Designing a minibinder against a DUF3168 protein

A glutamate sits in a loop of our target, and arginines from both helices of the starting binder converge on it. The target is a DUF3168 domain-containing protein from Rhizobiaceae, and the binder has 67 residues.

Target sequence: MSDASFELQVAIVALLKNDPTLTALIGGRVYDHVPRDPATNKVTATFPYVSLGPDQELPEAADCVRATEFALQIDAWSREPGFPEVKKVARAVEDALHEVEFPLPGNAMVYFEYDGRRVFRDPDGLTSQAAMTFRAGIDKA

Starting binder: SRIAELEKALREVRNRIAFFMRPYKEYRAKRRLTPEQAKSLKYVIAALRKFRAERYELRRQLREARQ

Predicted complex (target, then binder):
């Protein structure tokens, strides 16, 4: 497991929890592990919220001359009718991570790019999701 | 003004980052690199790291100036 992936997650969570536009929509509801009722496995989080989706370290195509690359997913969730709220939350996430840059212990960011978003309704018919994808390249400092 | 100077510098560094992202993406897509291309990629990575650090500092200074 790359220390860079952990450091990047910590930085992302801090940025999202401290962004005024996003927090006006979701408060501090940024979850690595979405709260669920263990008996029913139903989400107990207040909507709207943001969750950290899977990340993936991408294979190196060439040896040590390229940055270590990651694909990251961040999800926004809403139970308002239609897509306006989930789109608004997703835009606030994108804006909060615009031109992200932090000192990383032992690492330096080469790039961090928003790669797009998909918006859809979950099978339960009640929940809207915006699945946002980012790409990051991180080099040893 | 100081804000205008910082905004100009920020635009310039954003342009430099974009300039180096093009060759970075080209090399990233290749299966193999020649030794010359590998040397060039190391330079491109170093440039991106430098200019991203400059952008961060300029954004910090701009936030301060706008207080």
């Amino acid at each position: 497991m790359s220390d860079a992936s952990f450091e990047l997650q910590v930085a992302i969570v801090a940025l999202l929890k401290n962004d005024p536009t996003l927090t006006a929509l979701i408060g501090g509801r940024v979850y690595d592990h979405v709260p669920r009722d263990p008996a029913t496995n139903k989400v107990t989080a207040t909507f709207p919220y943001v969750s950290l989706g899977p990340d993936q370290e991408l294979p190196e195509a060439a040896d040590c001359v390229r940055a270590t690359e990651f694909a990251l997913q961040i999800d926004a969730w809403s139970r308002e009718p239609g897509f306006p709220e989930v789109k608004k939350v997703a835009r606030a996430v994108e804006d909060a991570l615009h031109e992200v840059e932090f000192p990383l212990p032992g690492n330096a960011m080469v790039y961090f790019e928003y790669d797009g978003r998909r918006v859809f309704r979950d099978p339960d018919g009640l929940t809207s999701q915006a699945a946002m994808t980012f790409r990051a390249g991180i080099d040893k400092a | 003004s100081r804000i205008a100077e910082l905004e100009k510098a920020l635009r310039e560094v954003r342009n430099r980052i974009a300039f180096f992202m093009r060759p970075y993406k080209e090399y990233r897509a290749k299966r193999r690199l020649t030794p010359e291309q590998a040397k060039s990629l190391k330079y491109v990575i170093a440039a991106l790291r430098k200019f991203r650090a400059e952008r961060y500092e300029l954004r910090r200074q701009l936030r301060e100036a706008r207080q």

That glutamate, target E99, pairs with binder R14, R55 and R59. Nearby, target M109, V110 and Y111 form a hydrophobic patch on a strand, with further acids around it: target E69, E101, E113 and D139. All structures and binding outcomes here are predictions, with no measured affinities behind them. Each variant makes substitutions in the reference, the best binder so far, and is compared with it.

1. What happens with R14->Y, K30->W and R52->Y? Prediction: the variant comes out behind the starting design. In helix 1, Y14 offers target E99 a hydrogen bond in place of a salt bridge. In the loop, W30 loses a backbone hydrogen bond to target R66. In helix 2, Y52 still rests on the hydrophobic patch but gives up bonds to target E101 and the V100 backbone. Removing positive charge beside an acidic surface is a plausible cost.

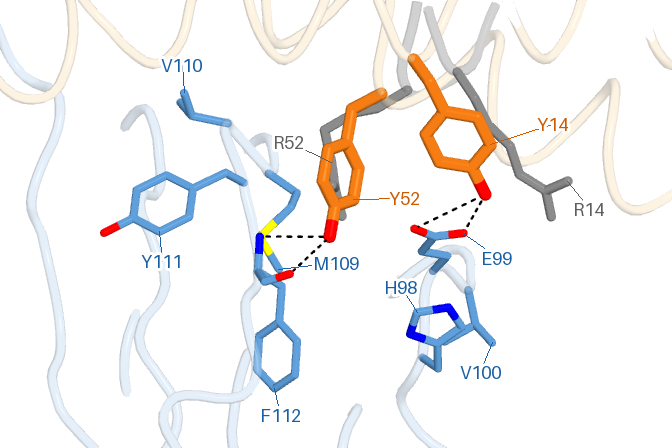
R52->Y and R14->Y, with old side chains gray and new ones orange, near target E99, V100, M109 and Y111 in blue. Only one of the repeated predictions is pictured each time, with dashes for its possible hydrogen bonds; the text follows the consensus of the predictions, so the two can differ.

2. How about K25->R in helix 1 with R55->P in helix 2? Prediction: this pair comes out far ahead and becomes the reference. R25 keeps the lysine's salt bridge to target E113, while P55 touches target E99 without the former charge pairing. Binder R52 also loses its bonds to target V100 and E101. Since proline usually strains a helix too, the gain is surprising, and the contacts do not explain it.

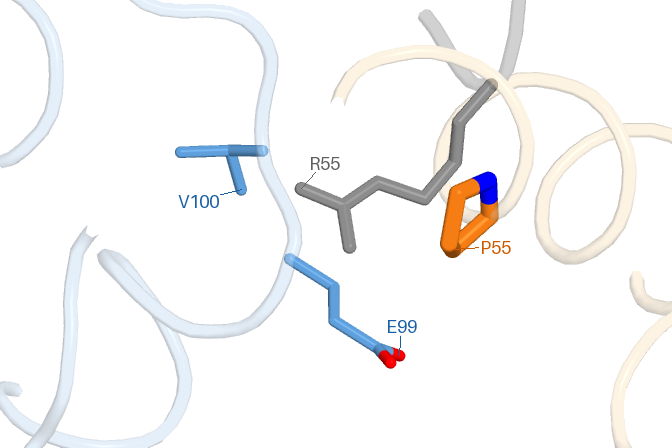
R55->P beside target E99 and V100.

3. What do I45->Y and Y56->H do in helix 2? Prediction: they put the variant far behind. In the reference, I45 lies against target D139, and Y56 against target V100 and E101. The variant cannot be placed reliably on the target. Tyrosine may crowd position 45, or histidine may cover the target loop less well.

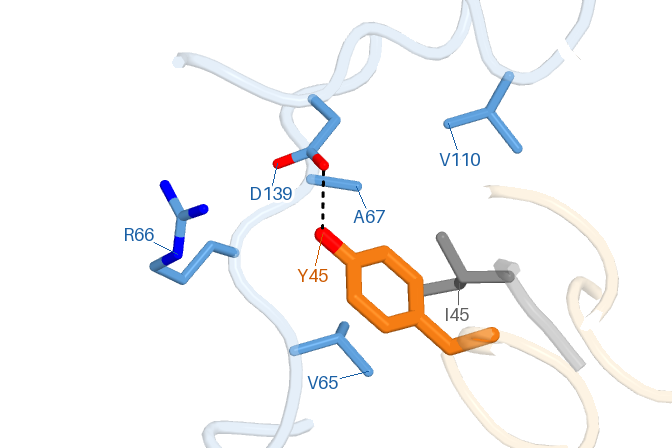
I45->Y among target V65, V110 and D139.

4. Suppose we combine P55->R with R59->Y, a helical turn away? Prediction: the combination comes out behind. R55 regains its salt bridge to target E99, but Y59, though hydrogen-bonded to that glutamate, loses the arginine's salt bridge and its bonds to the backbone of target H98 and E99. Arginine may therefore be worth more at 59 than at 55.

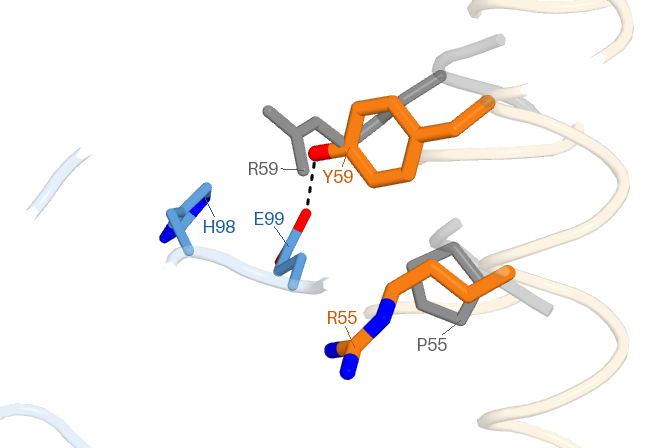
R59->Y and P55->R next to target H98 and E99.

5. Where do K30->E, R52->K and R59->F take us? Prediction: far behind the reference, with no dependable binding arrangement. K30 has no stable partner to lose, but R52 leans on target M109 and R59 pairs with target E99. Losing that pair while making the binder more negative could hurt at this acidic site.

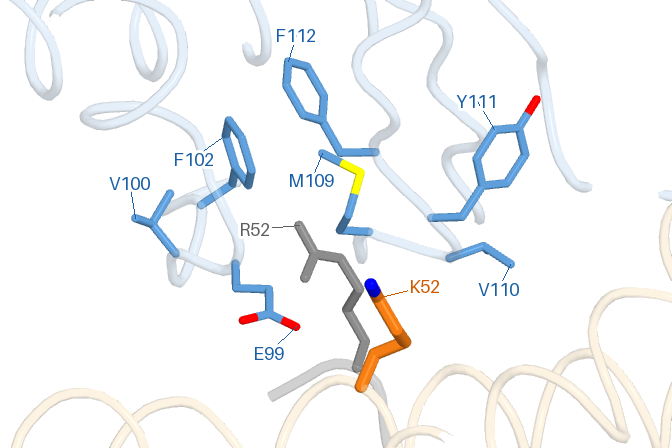
R52->K, overlaid on the reference pose, near target V100, M109 and Y111.

6. What follows from Y24->Q in helix 1 and L41->E in helix 2? Prediction: the variant falls far behind, and its position on the target is uncertain. Reference Y24 hydrogen-bonds to target E69 and lies against target Y111, while L41 meets target V65. Glutamine lacks the ring, and glutamate is a poor partner for valine, so lost hydrophobic contact is a reasonable suspect.

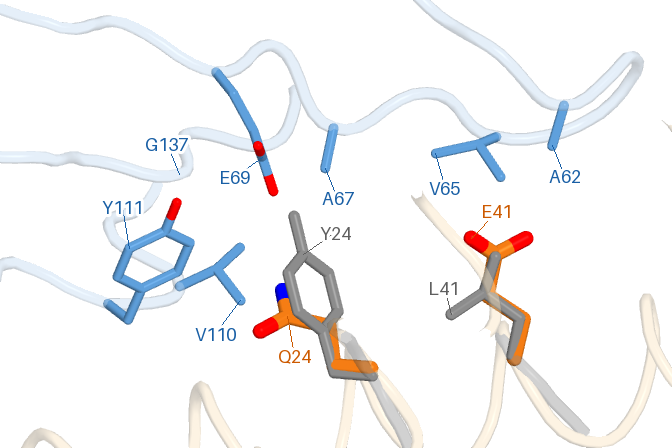
Y24->Q and L41->E, overlaid on the reference pose, with target V65, E69 and Y111.

7. How does helix 2 respond to K42->G and R49->W? Prediction: the design comes out far behind, without a trustworthy placement. K42 makes no consistent contact, whereas R49 touches target A108, pairs with target D139 and bonds to the target K140 backbone. Tryptophan cannot supply that salt bridge, and glycine may also loosen the helix.

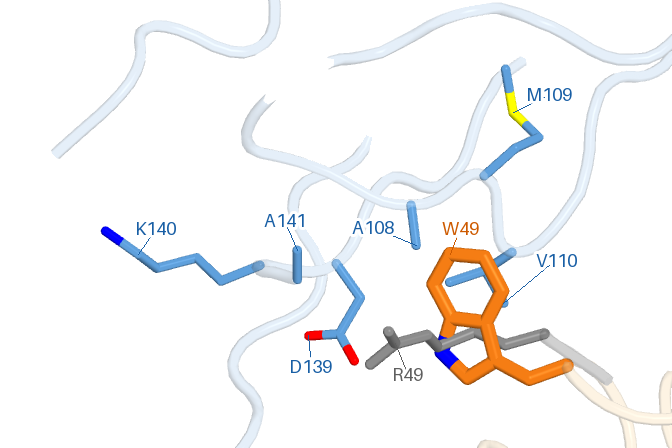
R49->W, overlaid on the reference pose, beside target A108, D139 and K140.

8. And R14->L with F19->W, both in helix 1? Prediction: the reference stays far ahead, and no clear binding mode emerges for the variant. Leucine cannot reproduce the salt bridge from R14 to target E99. Because F19 has no regular target partner, the missing charge is the simpler explanation, although the tryptophan could contribute.

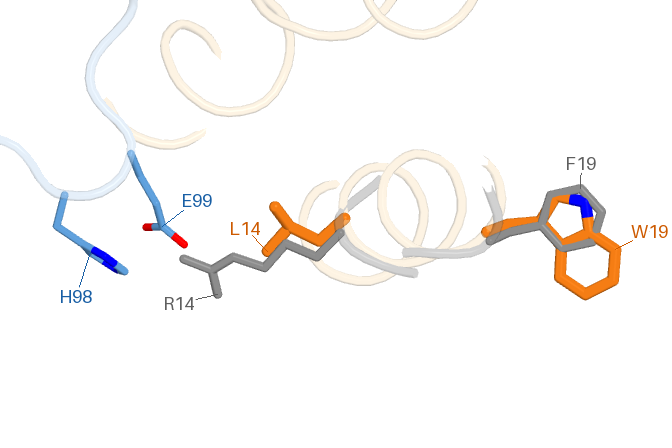
R14->L and F19->W with target H98 and E99.

9. What if we make M21->A, R49->L and R52->M? Prediction: this variant lands far behind, its docking unresolved. Alanine shortens the helix 1 side chain that reaches target Y111, and leucine removes a charge facing target D139. Methionine might still lie against target M109 as R52 does, but the three effects cannot be separated.

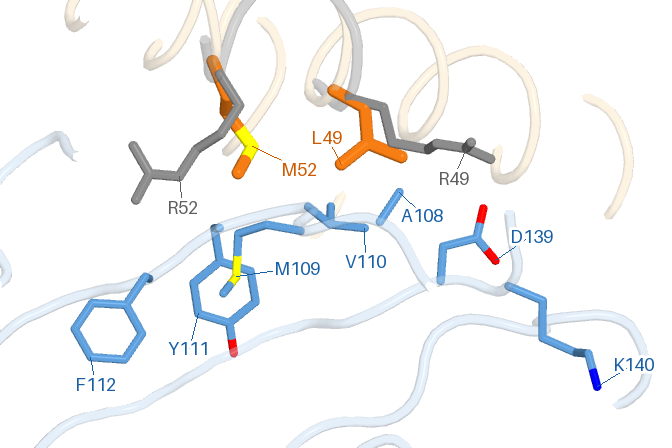
R49->L and R52->M, overlaid on the reference pose, near target A108, M109 and D139.

10. What comes of K42->R, P55->F and Y56->F, all in helix 2? Prediction: the variant comes out ahead, and all three pass into the new reference. Unlike the lysine, R42 reaches target V65 and forms a salt bridge with target D139. F55 keeps contact with target E99, and F56 spreads across target E99, V100 and E101. Binder R28 and R52 gain bonds to the target backbone, while R49 and R59 each lose one. The added charge pair, broader packing and removal of proline could all help.

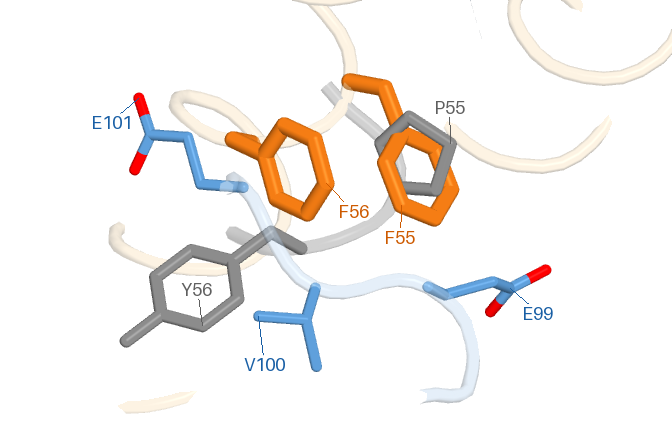
Y56->F and P55->F against target E99, V100 and E101.

11. How do R14->D, R52->W and F55->Y compare? Prediction: they come out far behind the new reference. W52 trades a backbone bond with target V100 for one with V110, and Y55 adds a hydrogen bond to target E99. However, D14 now puts a negative charge beside that glutamate, and the salt bridges from binder positions 14 and 59 both disappear. Repulsion probably contributes to the setback.

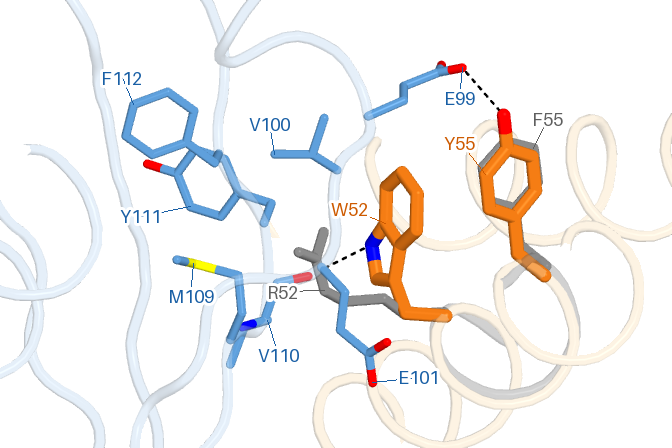
R52->W and F55->Y near target E99, V100 and V110.

12. What should we expect from R49->H and R52->L? Prediction: a result far behind the reference, with no reliable model of the complex. Histidine, shorter and mostly neutral, is unlikely to replace R49 opposite target D139. Leucine could suit target M109, but its side chain cannot make the hydrogen bond that R52 gives the target V100 backbone.

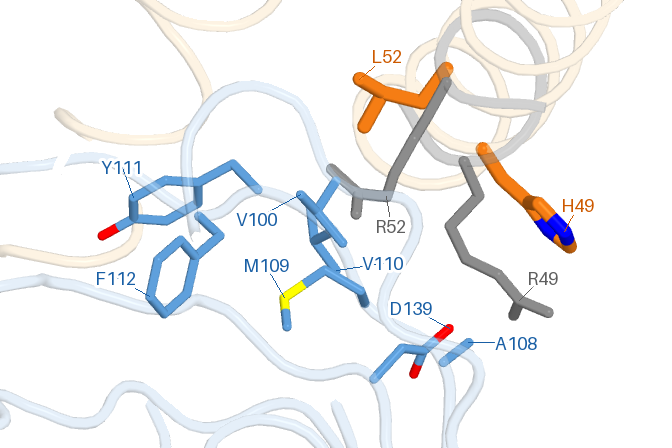
R52->L and R49->H, overlaid on the reference pose, with target V100, M109 and D139.

13. Suppose I45->W accompanies R52->V? Prediction: the pair comes out far behind. Where I45 touches target D139, W45 hydrogen-bonds to it and extends over target V65, A67, V110 and their neighbours. Yet the binder shifts, and V52 only grazes target M109 and V110, losing the bond to target V100. The extra packing apparently does not make up for the disturbance elsewhere.

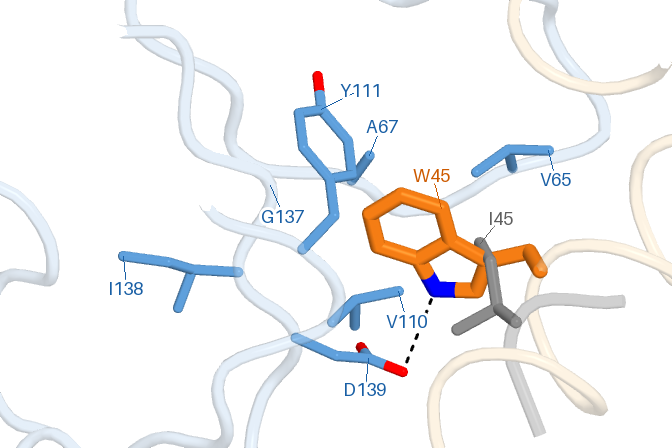
I45->W among target V65, A67, V110, Y111 and D139.

14. What about R52->S with F56->Y? Prediction: this design also finishes far behind. S52 bonds to the backbone of target V110 instead of V100 and leaves target M109. Y56 keeps the ring's packing and picks up a bond to target V100, while binder R28 and R59 lose bonds to the target backbone. Earlier references carry Y56, so suspicion falls mainly on the serine.

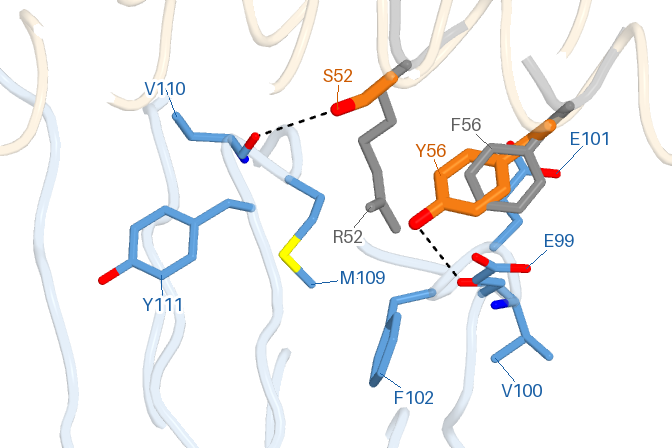
F56->Y and R52->S beside target V100, E101, M109 and V110.

15. How do R28->M in helix 1 and R42->A in helix 2 fare? Prediction: far behind, with the binder in a different pose. Reference R28 bonds to the backbone of target P59 and A67 and rests on target E69, while R42 engages target V65 and D139. Neither replacement holds a lasting contact, suggesting that one or both arginines help position this end of the binder.

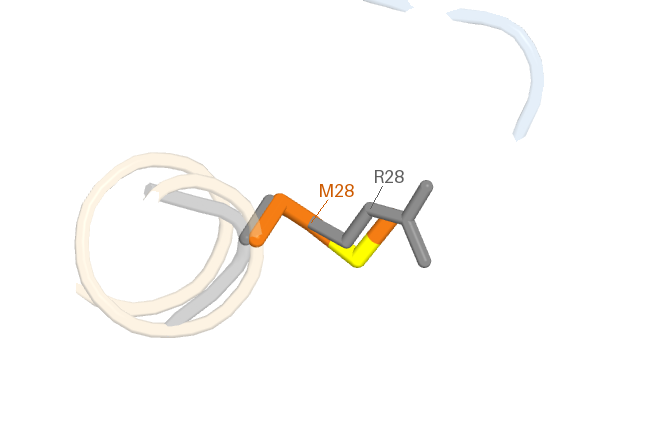
R28->M, with the old binder laid onto the new pose and no target residue near enough to draw.

16. What is the effect of L41->Y and F55->Q? Prediction: the variant comes out behind. Y41 retains contact with target V65 and adds a hydrogen bond to target E60, and Q55 adds one to target E99. Binder R28 gains a salt bridge with target E60 but releases target A67, and binder Y24 and L33 lose some packing. The new polar contacts may not repay the cost of shedding water, though the contacts alone do not settle it.

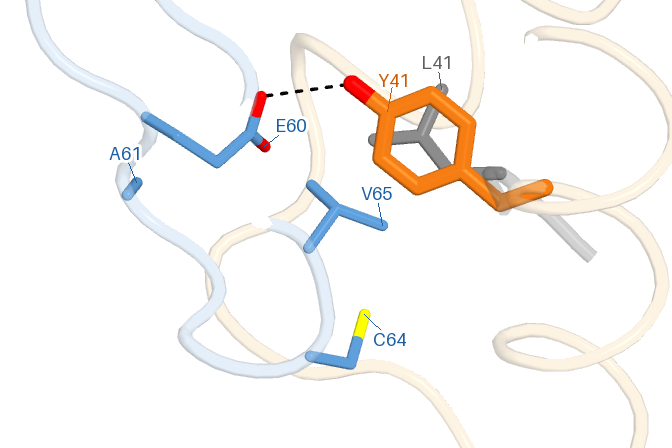
L41->Y near target E60, A61, C64 and V65.

The best design overall is variant 10, which comes out far ahead of the start in the prediction and has a confidently modelled interface. Its net substitutions are K25->R, K42->R, R55->F and Y56->F.

Final binder: SRIAELEKALREVRNRIAFFMRPYREYRAKRRLTPEQAKSLRYVIAALRKFRAEFFELRRQLREARQ

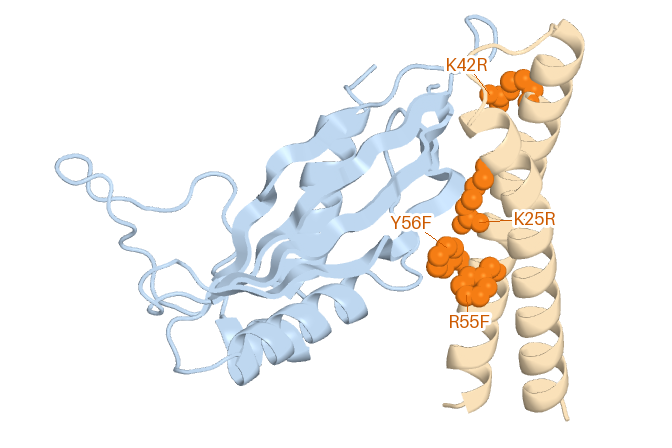
The final complex, with the target pale blue, the binder pale orange and side chains that differ from the start as orange spheres.

So what does this target want? The predictions favor long, positive side chains facing its acids: binder R14 and R59 at target E99, R25 at target E113, and R42 and R49 at target D139. They also favor arginine at binder positions 28 and 52, where it combines packing with hydrogen bonds to the target backbone.

Between these charges, the favored surface is hydrophobic or aromatic: binder M21 and Y24 on target Y111, L41 on target V65, L48 on target V110, a compact I45 beside target D139, and F55 and F56 along the target's E99 loop. Because the substitutions come in groups, each single preference remains an inference. Taken together, the predictions argue against removing the arginines of the final interface, placing an acid beside target E99, or putting bulky rings at binder positions 41 and 45 merely to gain contacts.